Side-chain substitutions in a nanobody against an archaeal CooT protein

A surface that mixes glutamates and lysines with valines and leucines poses an awkward problem: a binder must cover nonpolar groups while finding partners for the charges it shields from water. This site on an archaeal CooT family nickel-binding protein presented such a mixture across its strands and loops.

Target sequence: MCEFVVYLEEKGSKEREVVTREVIKAKKRDGKTVLMDASGNVTQVEHASIEVVDTLMQELVLRKER

Starting nanobody: QVQLVESGGGLVQAGGSLRLSCAASGSISDILKSGWYRQAPGKQRELVATIASSGSTNYADSVKGRFTISRDNAKNTVYLQMNSLKPEDTAVYYCRHYIFQSRTLRDYWGQGTQVTVSS

Predicted structure:
Amino acid sequence: MCEFVVYLEEKGSKEREVVTREVIKAKKRDGKTVLMDASGNVTQVEHASIEVVDTLMQELVLRKER
Amino acid sequence: QVQLVESGGGLVQAGGSLRLSCAASGSISDILKSGWYRQAPGKQRELVATIASSGSTNYADSVKGRFTISRDNAKNTVYLQMNSLKPEDTAVYYCRHYIFQSRTLRDYWGQGTQVTVSS
């Protein structure tokens, strides 16, 4: 199963924080990034967009839009 | 809802110290990361320091060795200890918390507190 670790990366910083794990679906809705894990649990991140999709490392990187 | 209360700013002589505090209250499941930012007149807001829930810290080069960020998880409060202050540190300082409310992550900003360092 292609499951992704989702990071949040702040503008102006190289550091990233884990938001959630085992994500199988991500979409943008109403100014939010909506993440669903393999168990069907939903996590939302307000005012963030997907900056990087790395299928080799199975990582998604979100960046705050503001 | 979440409210942030900043305190600790003011006027201080060069070489002095100030300690900023920023308490988050309200409906909070967890705080992923907290930080301090500053904006001097005519400049863009810049990162000063961050602290993650893991305890990992990050500092702007201009403040390393002089400023220390810390947090009190029980009080949902982030602190900035500012030592050896310089006139160049004069700015409005803003705290920021990245907060989970249930399963929604949202960032919150303080209203800002003025720090003025006189020569």

All structures and effects on binding described here were computed, not measured. Each variant was made from, and compared with, the best design so far, called the parent. Residues are numbered sequentially along each chain, not by an antibody scheme.

1. Phe100→Tyr in CDR3 lowered computed binding. The phenylalanine had only grazed target Val19 and Thr43, whereas tyrosine hydrogen-bonded to the Val19 backbone. That bond may not have repaid the cost of taking a hydroxyl out of water.

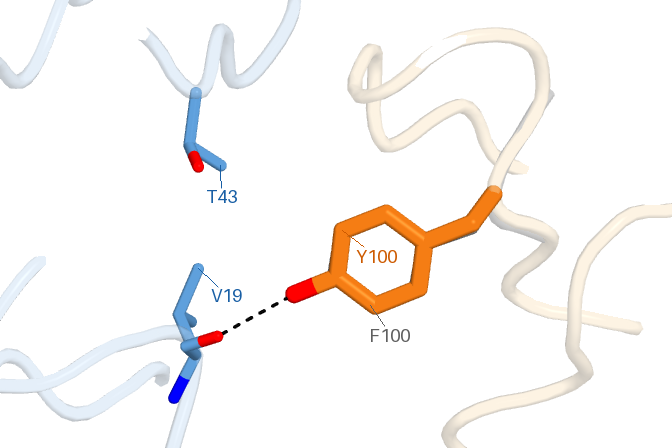
Phe100→Tyr beside target Val19 and Thr43, with the old side chain gray, the new one orange and target residues blue. These views use one predicted model apiece and draw its polar contacts as dashes; the text follows the consensus of the predictions, so the two can differ.

2. Arg103→Tyr in CDR3 was expected to give a weaker binder. Arginine had rested against target Val42 and hydrogen-bonded to its backbone and to Thr43. Tyrosine kept only the main-chain pairing with target Gln44, suggesting that arginine's flexible reach and polar tip mattered.

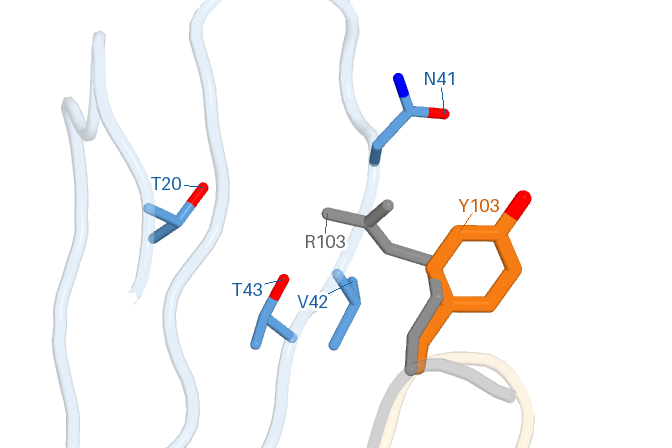
Arg103→Tyr near target Val42 and Thr43.

3. Ser56→Ala in CDR2, with Arg103→Lys and Leu105→Ile in CDR3, sent computed binding far down. Ser56 had merely brushed target Glu15, but Leu105 had contacted target Val19 and Val45 while pairing its backbone with Gln44 and Glu46. Disturbed pairing along this strand was plausible, though no reliable pose emerged to show it.

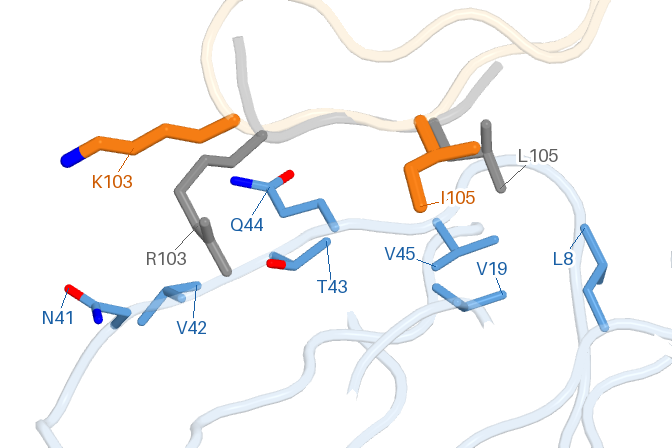
Leu105→Ile and Arg103→Lys near target Val19, Thr43 and Val45.

4. With Arg103→Phe and Thr104→Ser, a much weaker binder was expected. Phenylalanine lacks arginine's side-chain hydrogen-bond donors, and serine lacks the methyl of Thr104, which had lain against target Gln44 and Glu46. Either loss could have contributed, as the new contacts were uncertain.

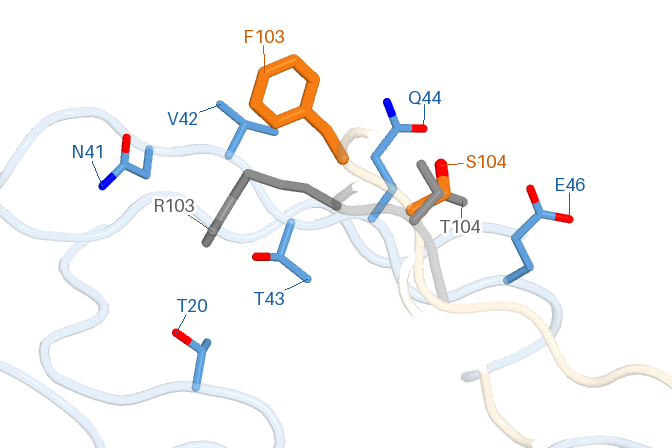
Arg103→Phe and Thr104→Ser along target Val42, Thr43, Gln44 and Glu46.

5. Thr104→Ile left computed binding about level, and the parent stayed. Isoleucine still leaned on target Gln44 but gave up Glu46, so the threonine hydroxyl appeared dispensable in this background.

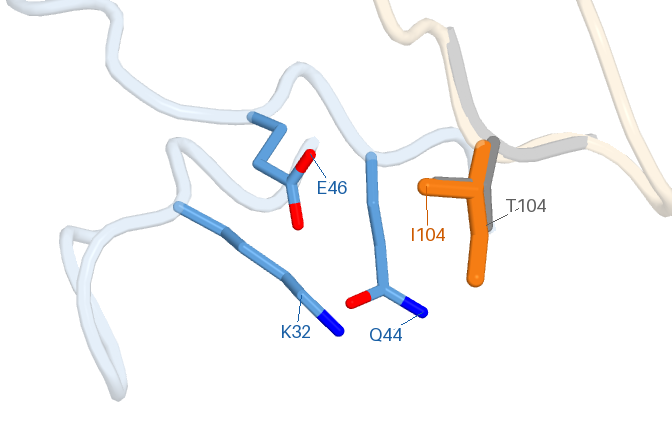
Thr104→Ile near target Lys32, Gln44 and Glu46.

6. Asn58→Ser in CDR2 plus Leu105→Ile cut computed binding sharply. Asn58 had touched target Glu15, and the variant could not be placed with confidence. Isoleucine branches closer to the backbone than leucine and might have hindered strand pairing, but its effect was not isolated.

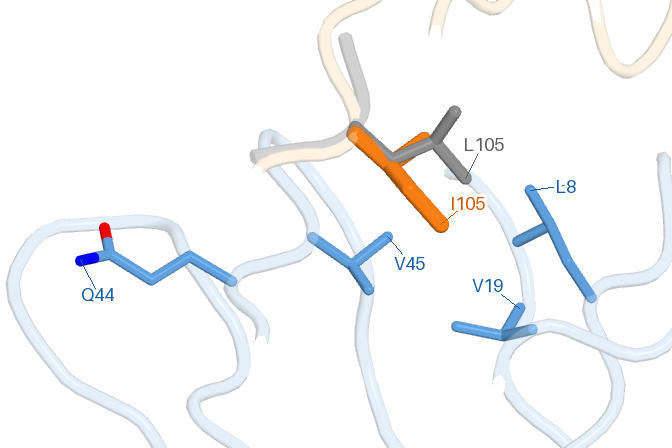
Leu105→Ile among target Leu8, Val19, Gln44 and Val45.

7. Leu32→Val in CDR1, Asn58→His and Arg103→Leu were together predicted to weaken binding greatly. The original residues had met target Glu17, Glu15 and the Val42 strand, respectively. Leucine could not supply arginine's side-chain hydrogen bonds, although without a dependable structure the cause remained open.

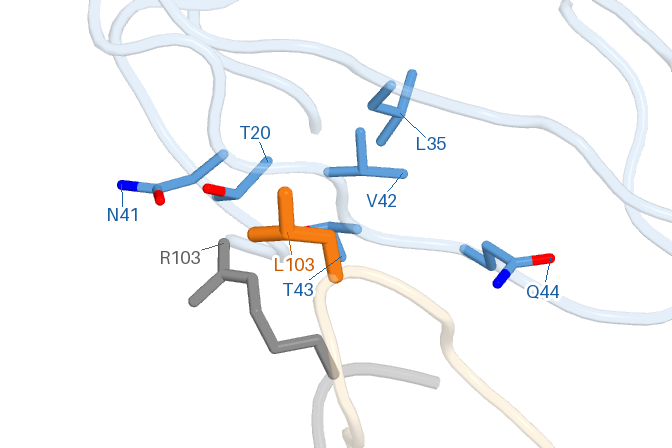
Arg103→Leu, overlaid on the parent's pose, near target Val42, Thr43 and Gln44.

8. Leu32→Tyr raised computed binding, and this variant became the parent. Leucine had reached only target Glu17; tyrosine spread across Leu8, Glu17, Val18 and Val19 and hydrogen-bonded to the Glu17 backbone. Binder Thr104 gained a hydrogen bond to target Gln44, while binder Lys33 and Leu105 lost contact with target Glu17 and Val19, respectively. Broader coverage of the nonpolar patch probably outweighed those losses.

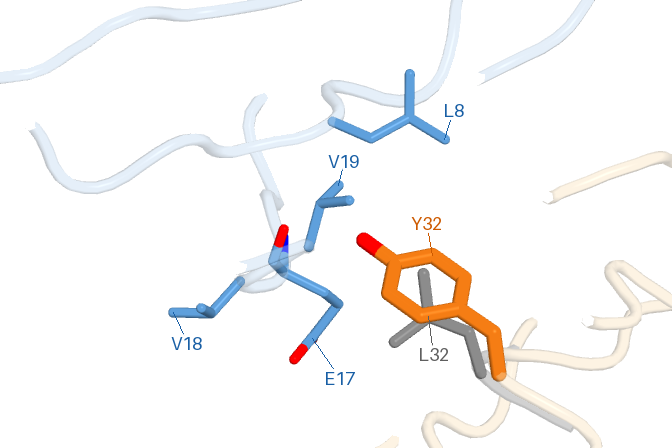
Leu32→Tyr beside target Leu8, Glu17, Val18 and Val19.

9. After Tyr98→Phe and Leu105→Ala in CDR3, computed binding fell steeply. Tyr98 had contacted target Leu8, Glu10 and Lys64, hydrogen-bonding to Glu10. The new pose was unresolved, but losing that hydroxyl and most of the side chain against target Val45 offered possible explanations.

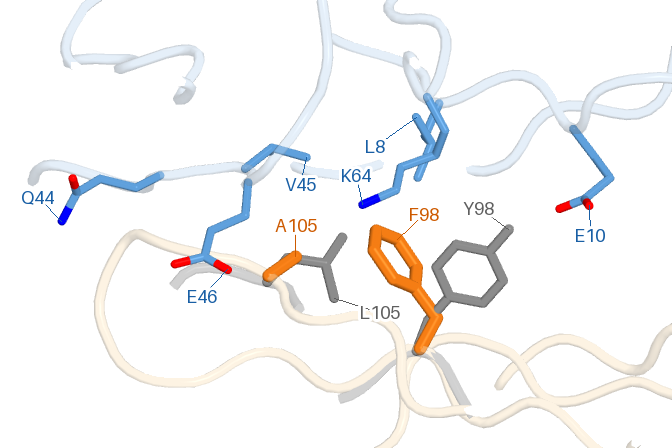
Leu105→Ala and Tyr98→Phe, overlaid on the parent's pose, near target Leu8, Glu10 and Val45.

10. Lys33→Met in CDR1, Tyr98→Lys and Leu105→Met were expected to make a far weaker binder. Methionine could not continue Lys33's salt bridge to target Glu10, and the ring against target Leu8 was gone. No trustworthy model showed which change mattered most.

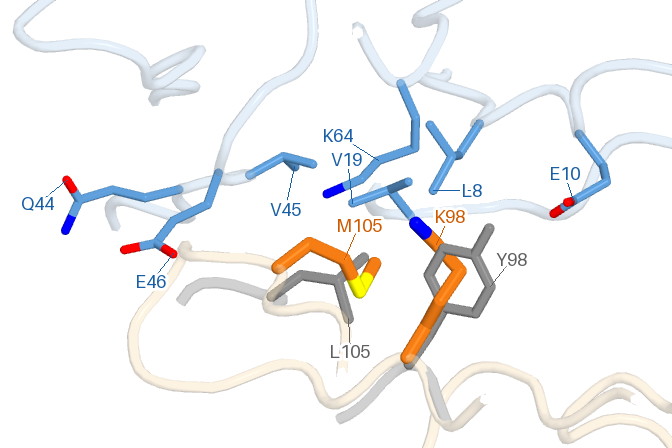
Leu105→Met and Tyr98→Lys near target Leu8, Glu10, Val45 and Lys64.

11. Tyr32→Lys, Thr104→Leu and Arg106→Lys brought computed binding far down. Arg106, in CDR3, had formed a salt bridge with target Glu46, which lysine could in principle retain. Putting a charge where Tyr32 had covered nonpolar residues may have been costlier, but the geometry was uncertain.

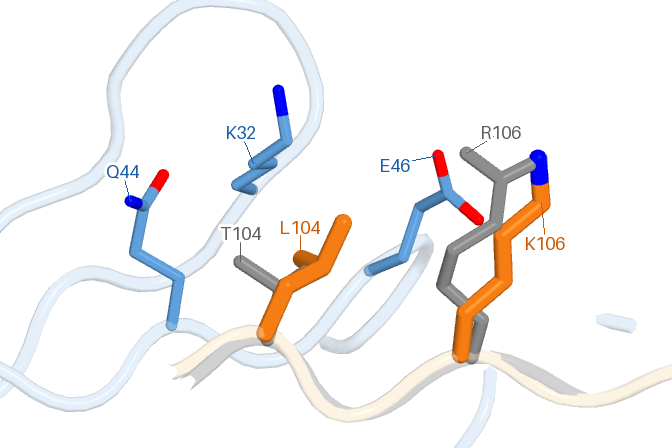
Thr104→Leu and Arg106→Lys near target Lys32, Gln44 and Glu46.

12. Combining Tyr98→Thr with Arg106→Lys gave a large drop in predicted binding. Threonine was probably too short to span target Leu8, Glu10 and Lys64, and lysine might have fitted target Glu46 less well. Neither idea could be checked without a settled pose.

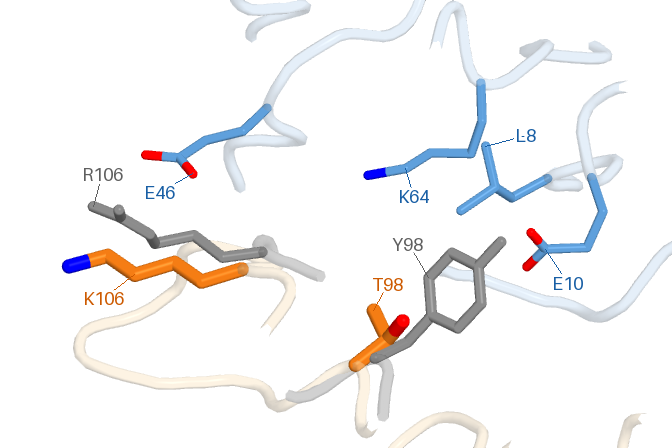
Tyr98→Thr and Arg106→Lys near target Leu8, Glu10, Glu46 and Lys64.

13. Lys33→Arg with Ser53→Ile in CDR2 left computed binding essentially unchanged, so the parent stood. Arginine kept the salt bridge to target Glu10, added one to Glu15 and hydrogen-bonded to the Leu8 backbone. Ile53 met target Glu17, where serine had made no lasting contact. Binder Ser54 also bonded to Glu17, and binder Leu47 reached target Gly12 and Ser13, while binder Asn58 left Glu15. These contacts did not explain the flat result.

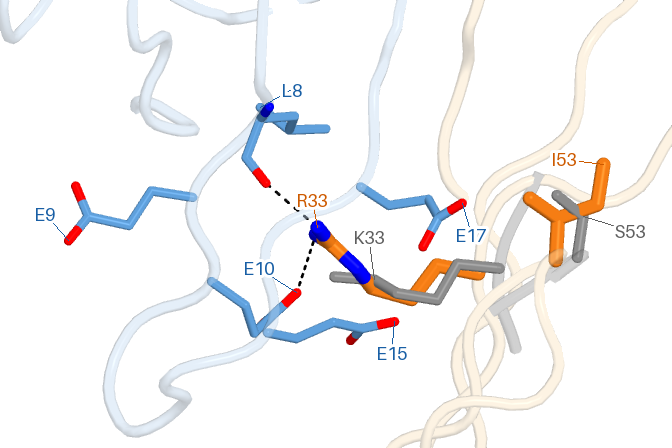
Lys33→Arg and Ser53→Ile near target Leu8, Glu10, Glu15 and Glu17.

14. Asp30→Ser in CDR1, Lys33→Arg and Ser53→Ile were expected to make a stronger binder, and all were carried forward. Arg33 again engaged target Glu10 and the Leu8 backbone, Ile53 and Ser54 met target Glu17, and Asn58 touched target Ser13. Only Asp30→Ser distinguished this variant from the previous one, yet neither residue at that position contacted the target steadily. Removing a negative charge may have eased longer-range repulsion from the glutamate-rich site.

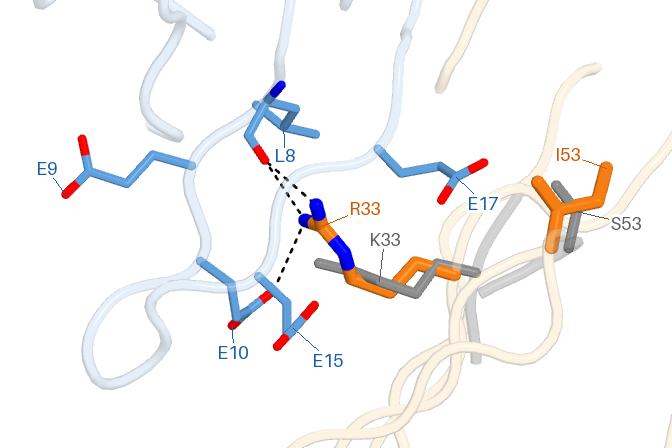
Lys33→Arg and Ser53→Ile beside target Leu8, Glu10 and Glu17.

15. Ala52→Gly and Thr57→Leu in CDR2 made no clear difference to computed binding and were not kept. Glycine retained little of alanine's contact with target Glu17, and leucine lost threonine's faint contact with target Glu15. New hydrogen bonds to Glu17 from binder Ser56 and the Ser54 backbone may have compensated.

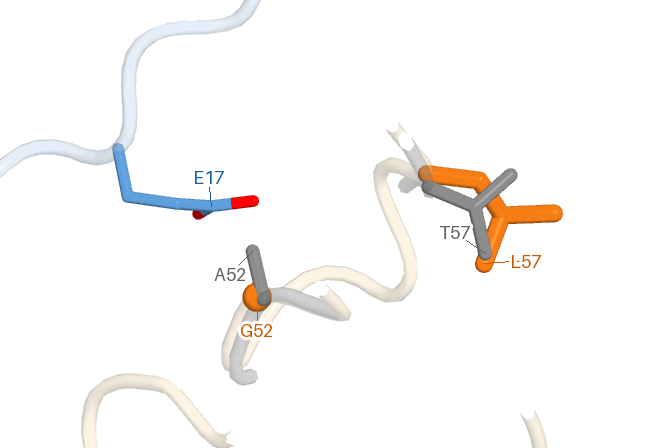
Ala52→Gly and Thr57→Leu with target Glu17.

16. With Tyr32→Val, Arg33→Tyr and Leu105→Trp, computed binding plunged. Valine offered less surface to the target's Leu8 patch, tyrosine could not form a salt bridge with target Glu10, and tryptophan might have crowded target Val45. These remained inferences, since the complex could not be modelled reliably.

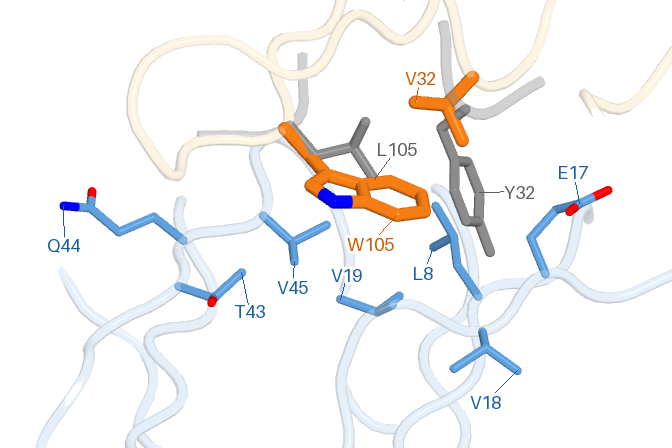
Leu105→Trp and Tyr32→Val near target Leu8, Val19 and Val45.

17. Tyr32→Phe with Thr57→Ile moved computed binding up, giving a new parent. Phenylalanine still covered target Leu8, Glu17, Val18 and Val19, without the hydrogen bond, while Ile57 made no persistent contact. The binder's Ser54 backbone gained a bond to Glu17, and its Tyr37 and Asn58 lost packing against target Glu10 and Ser13, respectively. The ring seemed sufficient without its hydroxyl, but neither substitution could be credited alone.

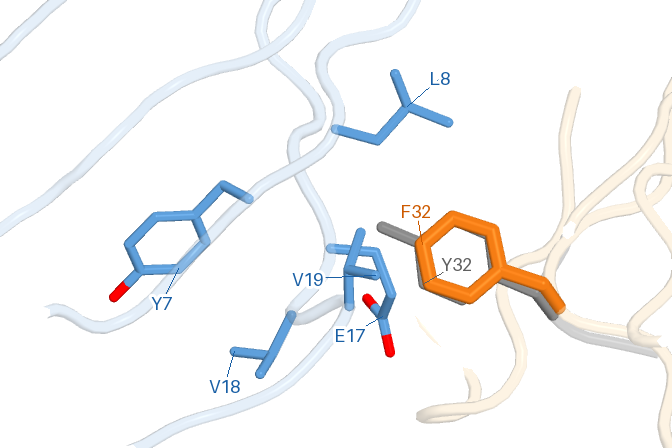
Tyr32→Phe beside target Leu8, Glu17, Val18 and Val19.

18. Phe32→Val, Thr104→Leu and Leu105→Gln were expected to yield a much weaker binder. They removed the ring, replaced a threonine hydrogen-bonded to target Gln44, and put a polar amide where leucine had met target Val45. Any could have hurt, and no convincing pose was found.

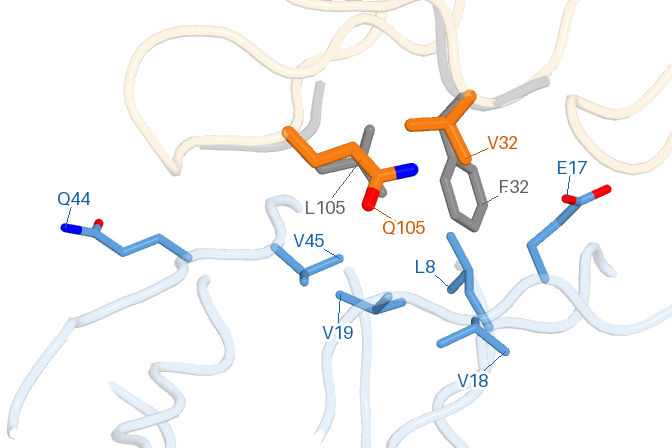
Leu105→Gln and Phe32→Val near target Leu8, Val19, Gln44 and Val45.

19. Phe32→Gly drove computed binding far down. Glycine left no side chain to cover target Leu8, Glu17, Val18 and Val19, and may also have loosened CDR1. Although its pose was uncertain, this single substitution showed how much the prediction depended on position 32.

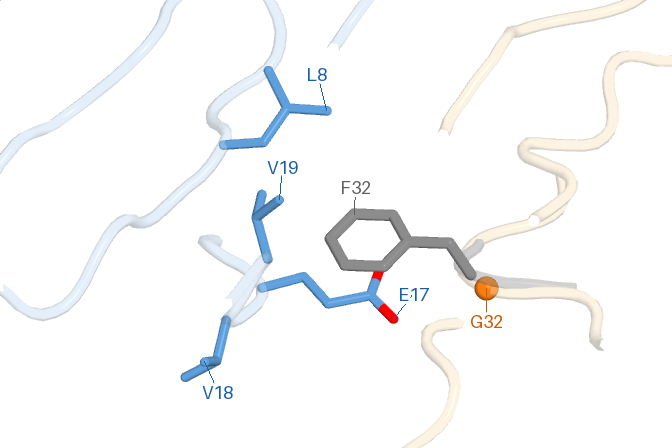
Phe32→Gly beside target Leu8, Glu17, Val18 and Val19.

Variant 17 was the best design overall, with a confidently modelled interface and far stronger predicted binding than the starting nanobody. Relative to the start, it carried Asp30→Ser, Leu32→Phe, Lys33→Arg, Ser53→Ile and Thr57→Ile.

Final nanobody: QVQLVESGGGLVQAGGSLRLSCAASGSISSIFRSGWYRQAPGKQRELVATIAISGSINYADSVKGRFTISRDNAKNTVYLQMNSLKPEDTAVYYCRHYIFQSRTLRDYWGQGTQVTVSS

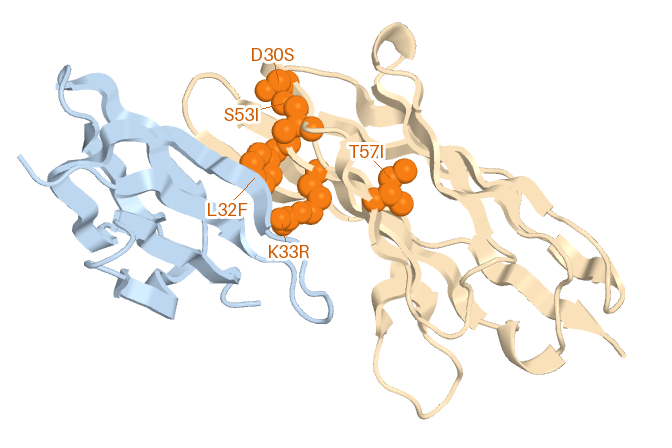
The final complex, with the target pale blue, the binder pale orange and side chains that differ from the start as orange spheres.

The predictions favored an aromatic ring at binder position 32, spread over target Leu8 and Glu17 through Val19. Around target Glu10, the favored design placed positive charges (Arg33 and Arg96) and hydroxyls (framework Tyr37 and CDR3 Tyr98). It met target Glu17 with packing from Ala52 and Ile53 and hydrogen bonds from Ser54. Neutral serine was preferred to aspartate at binder position 30, at least alongside Arg33 and Ile53.

In CDR3, the predictions favored keeping the backbone paired with target Gln44 and Glu46, with Arg103 bonding to target Thr43 and Leu105 against target Val45. Binder Arg106 and Asp107 supplied opposite charges for target Glu46 and Lys64, while position 104 tolerated isoleucine. The clearest things to avoid were glycine at 32 and tyrosine at 100 or 103. Every variant that replaced Tyr98, Leu105 or Arg106 was also predicted to bind far more weakly, though always with other substitutions present, so keeping those residues was the cautious choice.